User: A loop on my target, a gammaproteobacterial elongation factor P hydroxylase, carries a phenylalanine. How does this 85-residue minibinder meet it?

Target: MTALHALAPFDSKRLESVFNQCFAGTENTQLRGGAEEPVYQPASGAGGVHLLFYREDYFASALHEIAHWCIAGRARRQQLDFGYWYAPEGRTPAQQQAFEAVEARPQALEWILAQACRYRFRTSADNFLADGTLPDTSAFCQQVVERARQFQREGLPPRAQQLFSALCCEFGQTDQLQTMVFRARDIL

Starting binder: MEYSSQWQRWIERSKRAIREAAERSEEEALRAFLRLMSDARRNQPDPEELKAAAREVYPYFVERVGSEELRARARRALEQVLRLA

Folding the sequences together gives this model.
């Protein structure tokens, strides 16, 4: 544990190890990097494994897909799912607004998981627009704050609670969601 | 500049992605560049390393895209990355 923290604190393989320890047995699900695009691929028959693919080797992309997976219901987890394509550069303003409407709760969970890892969270709503500018995400960031505080009041989904505790253990973070602080200025 | 192995891999992937997209069209090269800048902004906790990597990748885009409008869009994105604290 200590040596891993000192050598490669944000290697996405650490996330894979923790995720698979939590869920390979109980949910028959493994986290896997190296994909060009995120995808959830349900098992293709008896003896198969559900695969949650995240983009490349990106730590933040893995957390993002994990957060969506933790929220997804049982029926959705039985289907091939490309998820919301959250990162196409060049979204129109209308596409940006639609993206933000569905992302606030999953990104609040992503932020909570990132804090368990001692990793700085940034929202995915601030991808560059087609004209090379960033959108104004201040209203979205406030929605994410509100959803994070809601998780503090109401608790995490069951899979998310299990993973949060495991990540806190792996990254040396206090396993107390109630002590975490969520401010919009910290994610802008 | 000496980059972490993660950022060295990002630079190499980025140059390949831009080259391959540019073979299809200049518009695809811009989309690839913008995606790469968005990814870098989210995934690099050290802003000075991010700025250096972005500066290394940007000329590779410019070499393959002649349109001044597309270059202006890419430059705007680069300038936002370079303003990070």
């Amino acid at each position: 544990m200590t040596a891993l923290h000192a050598l490669a604190p944000f290697d996405s393989k650490r996330l894979e190890s923790v995720f698979n320890q939590c869920f390979a047995g109980t949910e028959n699900t493994q986290l896997r990097g190296g994909a060009e695009e995120p995808v959830y691929q349900p098992a293709s028959g008896a003896g198969g494994v559900h695969l949650l693919f995240y983009r490349e080797d990106y730590f933040a992309s893995a957390l993002h897909e994990i957060a969506h997976w933790c929220i997804a219901g049982r029926a959705r987890r039985q289907q091939l799912d490309f998820g919301y394509w959250y990162a196409p550069e060049g979204r129109t303003p209308a596409q940006q607004q639609a993206f933000e409407a569905v992302e606030a709760r999953p990104q609040a969970l992503e932020w909570i998981l990132a804090q368990a890892c001692r990793y700085r969270f940034r929202t995915s709503a601030d991808n560059f627009l087609a004209d090379g500018t960033l959108p104004d995400t201040s209203a979205f960031c406030q929605q994410v704050v509100e959803r994070a505080r809601q998780f503090q009041r109401e608790g995490l989904p069951p899979r998310a609670q299990q993973l949060f505790s495991a990540l806190c253990c792996e990254f040396g973070q206090t396993d107390q969601l109630q002590t975490m602080v969520f401010r919009a200025r910290d994610i802008l | 500049m000496e980059y972490s192995s993660q950022w060295q891999r990002w630079i190499e992937r980025s140059k390949r992605a831009i080259r391959e997209a540019a073979e299809r069209s200049e518009e695809e090269a811009l989309r690839a560049f913008l995606r790469l800048m968005s990814d870098a902004r989210r995934n690099q906790p050290d802003p000075e390393e991010l700025k250096a990597a972005a500066r290394e990748v940007y000329p590779y885009f410019v070499e393959r895209v002649g349109s001044e409008e597309l270059r202006a869009r890419a430059r705007r994105a680069l300038e936002q990355v370079l303003r990070l604290a």

Model: The binder's second and fourth helices gather around that residue, Phe128, while its first and second helices meet the target loop from Arg55 to Tyr58. All structures and effects here are a model's predictions, plausible but unverified by measurement.

User: Taking that as the working design, is Arg9Lys a help, a hindrance, or neither?

Model: Neither, by prediction, so it is not kept. Arg9 in the binder's first helix forms a salt bridge with target Asp57, while lysine finds no lasting partner. That bridge seems dispensable.

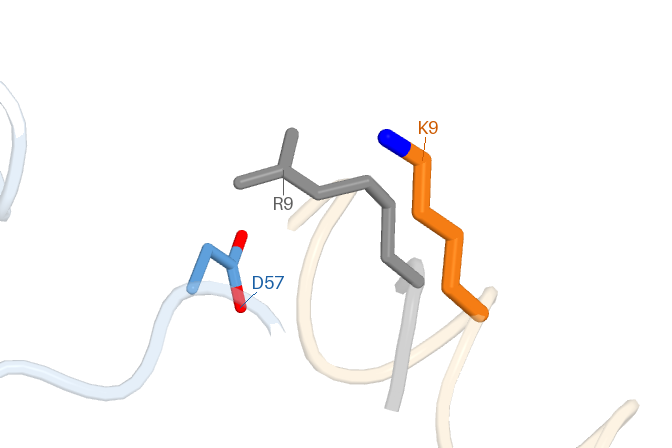
Arg9Lys beside target Asp57, with the old side chain gray, the new one orange and the target blue. In every panel, a dashed line is a polar contact in that particular model; the text follows the consensus of the predictions, so the two can differ.

User: Do Met37Leu, Ala77Gly and Leu84Trp make it a weaker binder?

Model: Yes, predicted weaker, so they are dropped. Binder Leu37 still touches target Phe128, and Trp84 settles against target Arg122. In the fourth helix, Gly77 keeps the backbone hydrogen bond to target Gly132 but loses alanine's contact with Phe128. Glycine may leave a gap and loosen the helix, though its effect is not isolated.

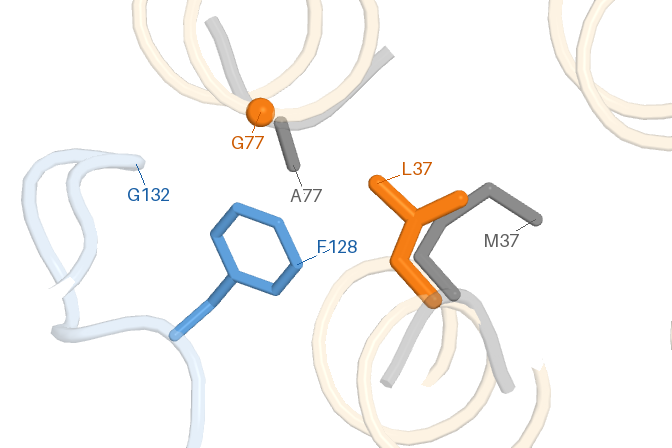
Ala77Gly and Met37Leu with target Phe128 and Gly132.

User: Is Arg41Leu deleterious to binding?

Model: No, it is predicted to be advantageous, and joins the working design. This second-helix arginine pairs with target Asp126 but lies near the target's positive Arg122. Leucine gives up the salt bridge and contact with target Leu134 while staying against Phe128. A nonpolar side chain probably suits that ring and avoids the repulsion.

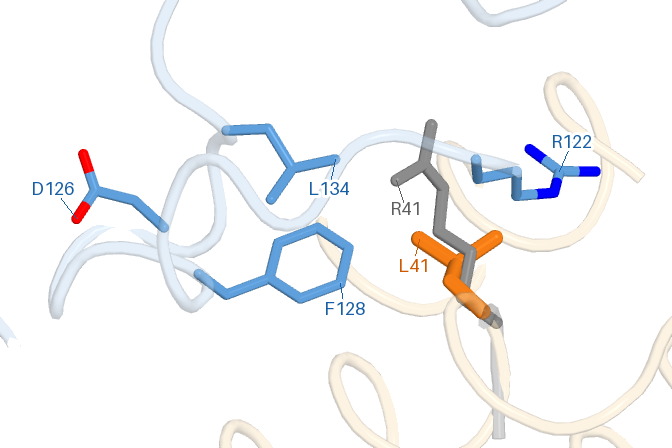
Arg41Leu among target Arg122, Asp126, Phe128 and Leu134.

User: Do Lys51Arg and Arg64Glu make it bind better?

Model: No, predicted binding stays about the same, and neither is kept. Both positions lie in the binder's third helix, without a stable target contact before or after.

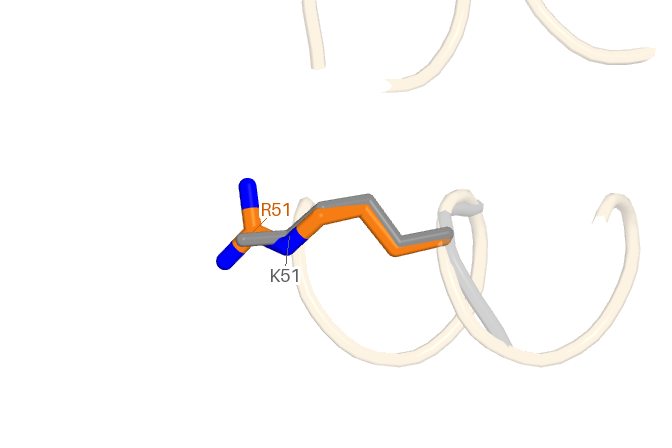
Lys51Arg, with no target residue near enough to draw.

User: If the working design acquires Gln6Arg, Leu36Arg and Asn43Glu, which way does binding move?

Model: Upward, the model predicts, and all three carry forward. Binder Arg6 turns glutamine's backbone-directed hydrogen bond with target Asp57 into a salt bridge, while binder Arg9 loses its own. Position 36, previously unengaged, now pairs with target Glu56 and hydrogen-bonds to Tyr58.

Binder Glu43 keeps asparagine's contact with Tyr58 and bonds to the target backbone at Phe59, Ala60, Ser61 and Tyr119. Residues 59 to 61 begin a helix, where free backbone amides typically welcome a carboxylate. Still, no single swap can take the credit.

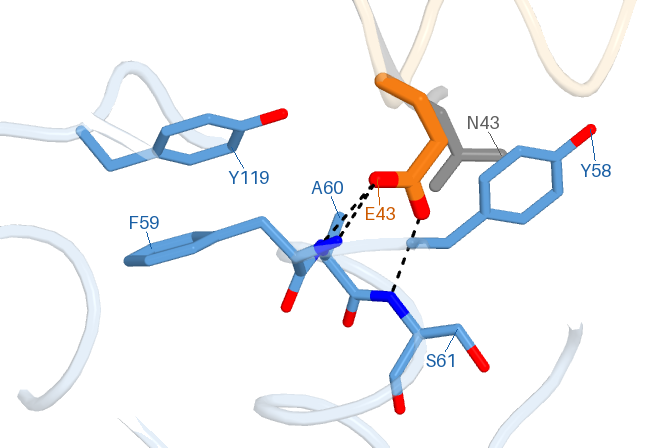
Asn43Glu with target Tyr58, Phe59, Ala60, Ser61 and Tyr119.

User: Does combining Ser38Tyr, Asp39Glu and Leu41Gln raise, lower or preserve binding?

Model: It lowers predicted binding sharply, so the working design stands. In the binder's second helix, Tyr38 spreads across the target's Phe128 loop but loses serine's hydrogen bond to the Phe128 backbone. Gln41 loses leucine's contacts with target Phe128 and Leu134, while Glu39 retains target Arg55 and Tyr58. Added bulk at 38 or added polarity at 41 may be responsible.

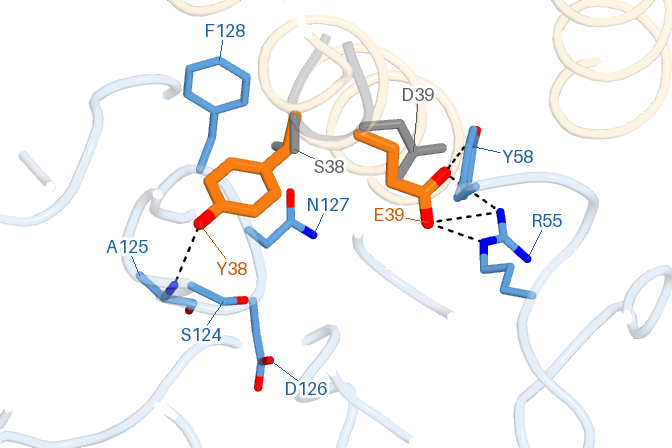
Ser38Tyr and Asp39Glu with target Arg55, Tyr58 and Ser124 through Phe128.

User: What is the verdict on Glu2Asn with Arg42His?

Model: A predicted hindrance, so the pair is set aside. Binder position 2 has no steady partner either way. In the second helix, Arg42 rests against target Ser124, hydrogen-bonds to Asn127 and makes a backbone bond to Tyr119. Histidine here keeps only Ser124, which may explain the decline.

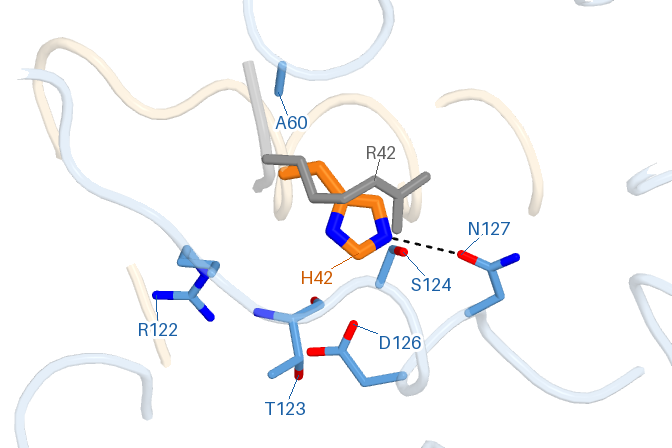
Arg42His near target Arg122, Ser124 and Asn127.

User: Is the binder weaker with Arg42Thr and Val81Leu?

Model: Yes, far weaker by prediction, and neither stays. The swaps replace the arginine that reaches target Asn127 and a fourth-helix valine lying against target Phe128. The model cannot place this variant reliably, so there are no new contacts to explain the loss.

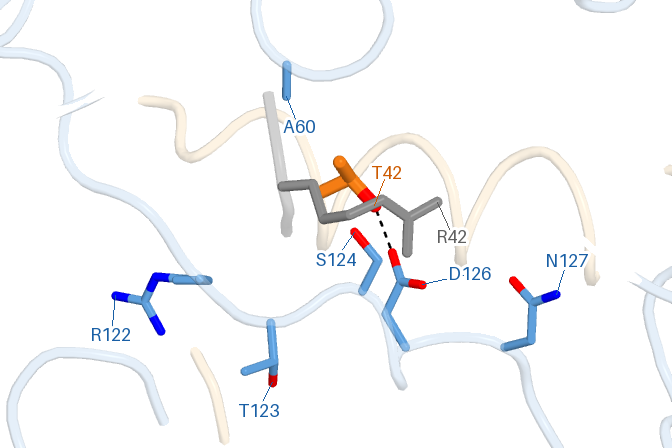
Arg42Thr with target Arg122, Ser124 and Asn127.

User: Are Arg36Lys, Met37Ser and Arg42Glu deleterious together?

Model: Yes, severely so in the model, and they are discarded. Binder Lys36 loses the bonds to target Glu56 and Tyr58 yet remains near the positive Arg55, suggesting that charge alone cannot replace arginine's branched tip. Ser37 still touches target Phe128, but Glu42 lets go of target Ser124 and Asn127. Any of these swaps could contribute.

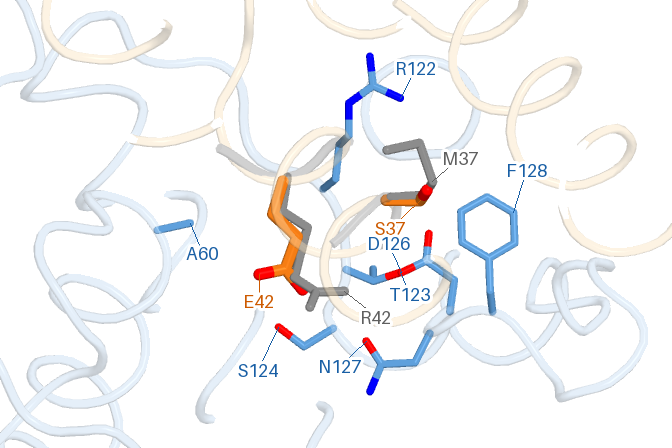
Arg42Glu and Met37Ser with target Ser124, Asn127 and Phe128.

User: Does it bind better with Trp10Val, Leu41Glu and Arg42Gln?

Model: No, it is expected to bind far worse, so nothing changes. In the binder's first helix, Val10 loses tryptophan's packing and hydrogen bond with target Tyr58. Glu41 gains a salt bridge to target Arg122 but leaves Phe128 and Leu134, and Gln42 only brushes the target. The new charge pair apparently cannot repay those losses.

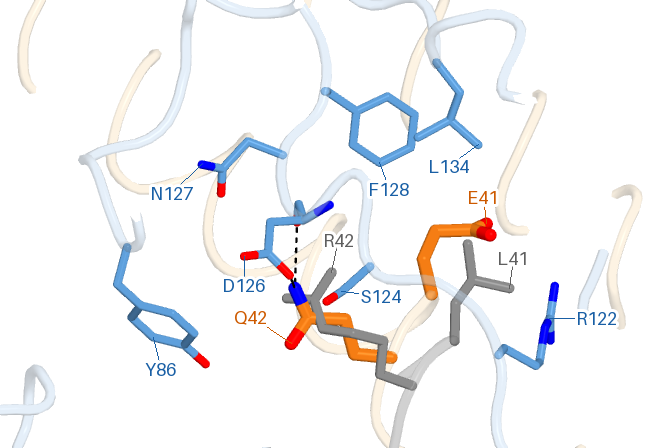
Arg42Gln and Leu41Glu with target Arg122, Ser124, Phe128 and Leu134.

User: Where would binding go with Leu34Ile, Arg42Gly and Leu84Val?

Model: Steeply downward in the prediction, so they are left out. Binder Ile34 keeps target Phe128 but loses Ala130, Gly42 gives up arginine's contacts, and Val84 loses a backbone bond to target Arg122. The whole binder shifts, and its Ser38 separates from target Asn127 and Phe128, making blame hard to assign.

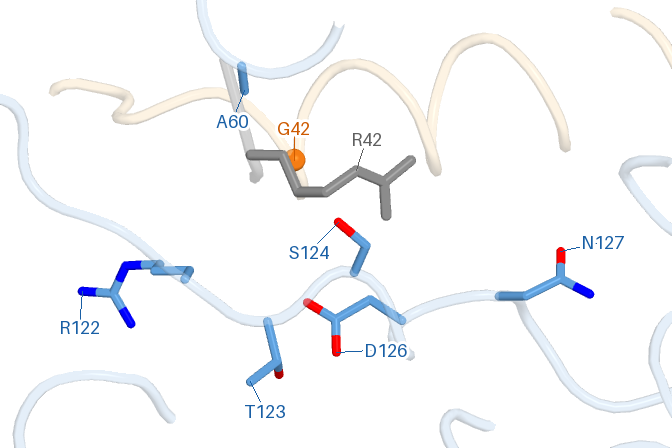
Arg42Gly near target Ala60, Ser124 and Asn127.

User: Indicate whether Asp39Thr, Pro45Val and Val81Glu raise, lower or preserve binding.

Model: They greatly lower computed binding and are not adopted. In the working design, Asp39 holds target Arg55 and Tyr58, the loop residue Pro45 meets target Phe10 and Tyr119, and Val81 touches target Phe128. No dependable arrangement emerges for the variant, so a penalty for putting charge beside that ring is only a guess.

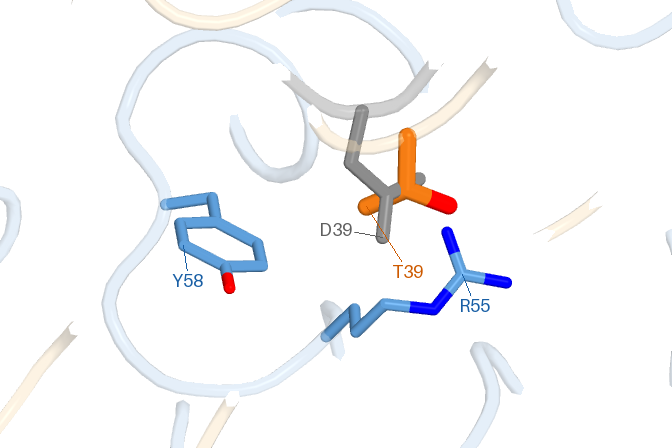
Asp39Thr with target Arg55 and Tyr58.

User: Glu43Phe with Arg76Asn: help, hindrance or neither?

Model: A large predicted hindrance, so both are dropped. Binder Phe43 lies against target Tyr58, Ala60 and Ser61, but its ring cannot reproduce glutamate's hydrogen bonds to the backbone. Fourth-helix Asn76 keeps target Asp131 and Gly132 while losing Thr133. Position 43 seems the likelier cause, though the pair leaves that open.

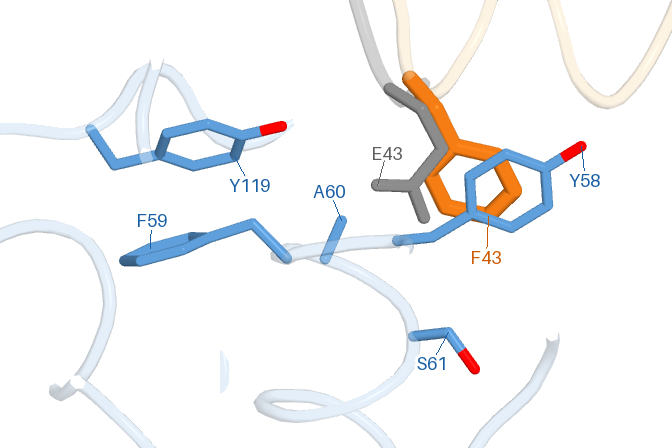
Glu43Phe with target Tyr58 through Ser61 and Tyr119.

User: Do Arg42His and Gln44Phe make the binder weaker?

Model: Not weaker; predicted stronger, in fact, and this becomes the working design. Binder His42 gives up target Ser124 and Asn127, but keeps the backbone bond to Tyr119, leans against Arg122 and hydrogen-bonds to the Thr123 backbone. Binder loop position 44 only grazes Tyr119, before and after. Since histidine fares worse alongside Glu2Asn, Phe44 may help it settle differently, but the contacts do not show how.

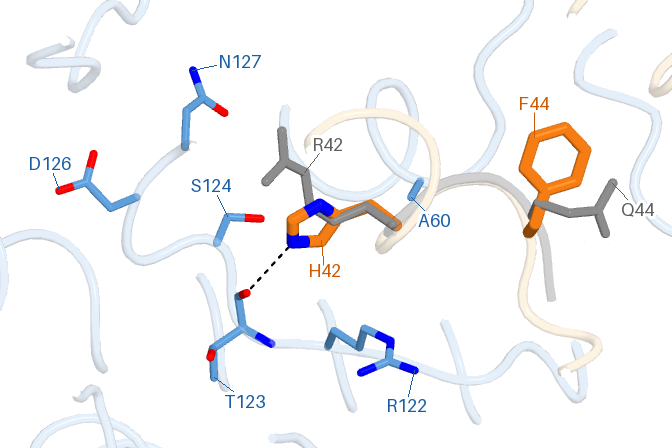
Arg42His and Gln44Phe with target Arg122, Thr123, Ser124 and Asn127.

User: Is Glu23Gly with Gln80Arg deleterious?

Model: No, it is modelled as roughly neutral, and is not taken up. Binder position 23 has no lasting target contact. Fourth-helix Arg80 stays against target Phe128 and exchanges a hydrogen bond to the Gly132 backbone for contact with Leu134, apparently an even trade.

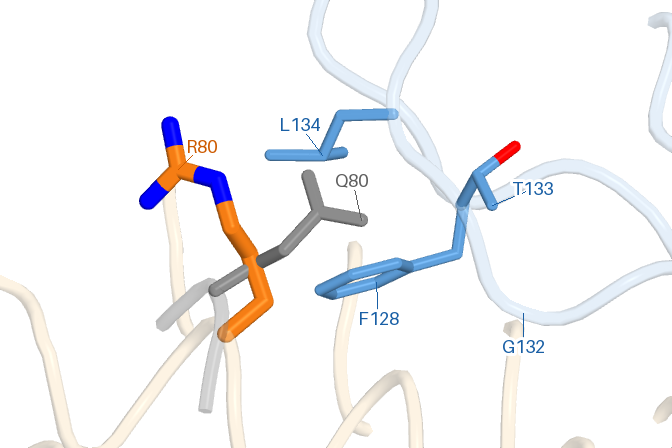
Gln80Arg with target Phe128, Gly132, Thr133 and Leu134.

User: Does Arg35Tyr improve binding?

Model: No, predicted binding is far worse, so arginine stays. Binder Arg35, in the second helix, forms a salt bridge with target Glu37 and lies along Arg55 despite their like charges. Tyrosine merely skims target Tyr86 and Pro88, and binder Trp10, Arg13 and Arg36 lose bonds to the target's Tyr58 loop. This lone swap suggests that Arg35 anchors that side of the interface.

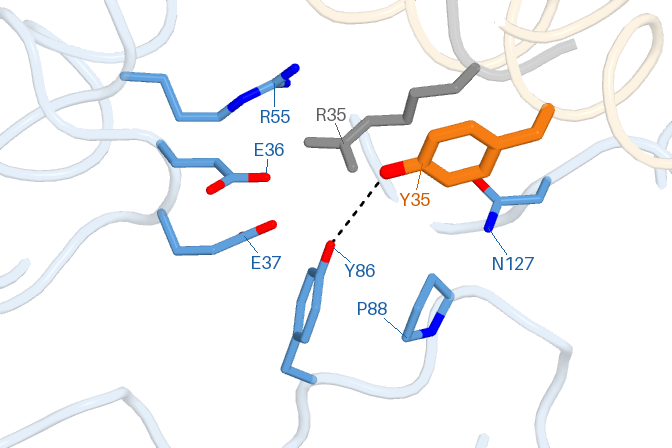
Arg35Tyr with target Glu37, Arg55, Tyr86 and Pro88.

User: Suppose the working design gains Asp39Asn and Leu50Phe. Which way does binding move?

Model: Far downward, the model predicts, so neither is retained. Binder Asn39 still touches target Arg55 but loses the salt bridge and its hold on Tyr58, which binder Trp10 also releases. Third-helix position 50 loses only a faint contact with target Arg122. Asparagine is about aspartate's size, so the missing charge is the likelier cause.

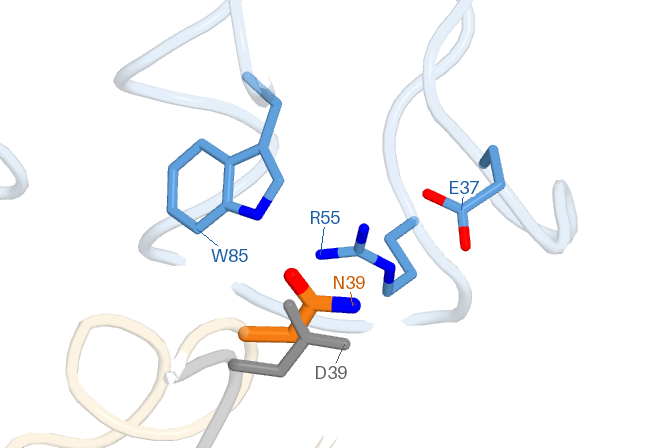
Asp39Asn, with the old binder laid onto the new pose, near target Glu37, Arg55 and Trp85.

User: Do Arg13Gly and Ser38Val raise, lower or preserve binding?

Model: They lower predicted binding and are not kept. Gly13 removes the first helix's salt bridges from this position to target Glu56 and Asp57. Binder Val38 touches target Phe128 but lacks serine's hydroxyl for bonding to its backbone. Either loss could matter.

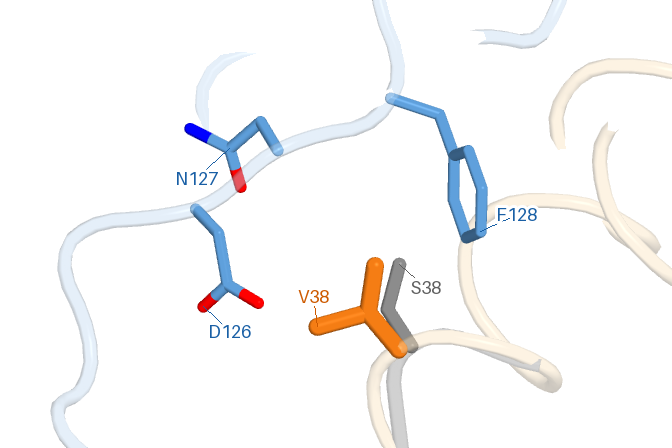
Ser38Val with target Asp126, Asn127 and Phe128.

User: Which design comes out best overall?

Model: The one carrying Gln6Arg, Leu36Arg, Arg41Leu, Arg42His, Asn43Glu and Gln44Phe. It is predicted to bind far better than the start, with a confidently modelled interface.

Final binder: MEYSSRWQRWIERSKRAIREAAERSEEEALRAFLRRMSDALHEFPDPEELKAAAREVYPYFVERVGSEELRARARRALEQVLRLA

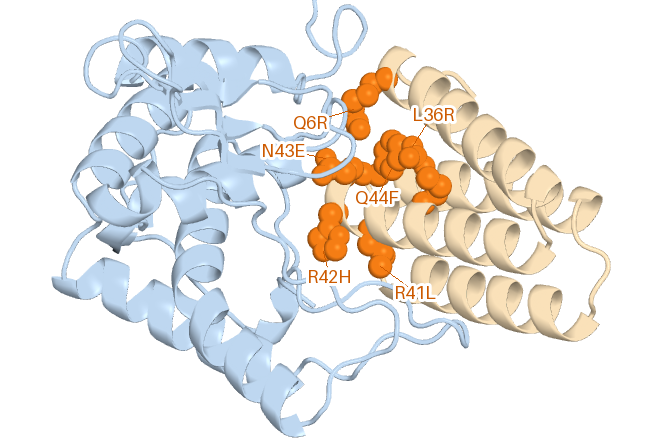
The final complex, with the target pale blue, the binder pale orange and side chains that differ from the start as orange spheres.

User: What does this target want from a binder?

Model: The predictions favor a largely nonpolar cradle for target Phe128, built from binder Leu34, Met37, Leu41, Ala77 and Val81, with a small Ser38 bonding to the target backbone. Around target Glu37 and Arg55 to Tyr58, they favor binder arginines at 13, 35 and 36, a carboxylate at 39 and tryptophan at 10. They also favor binder Glu43 at the start of the target's Phe59 helix, and at binder position 42 either arginine or histidine accompanied by Phe44.

They disfavor tyrosine at 35 and prefer leucine to arginine at 41, the clearest lessons because each rests on a lone swap. Combined swaps suggest also avoiding a neutral residue at 39, an aromatic at 43, polar residues at 41, bulk at 38, glycine at 77, and threonine, glutamate, glutamine or glycine at 42.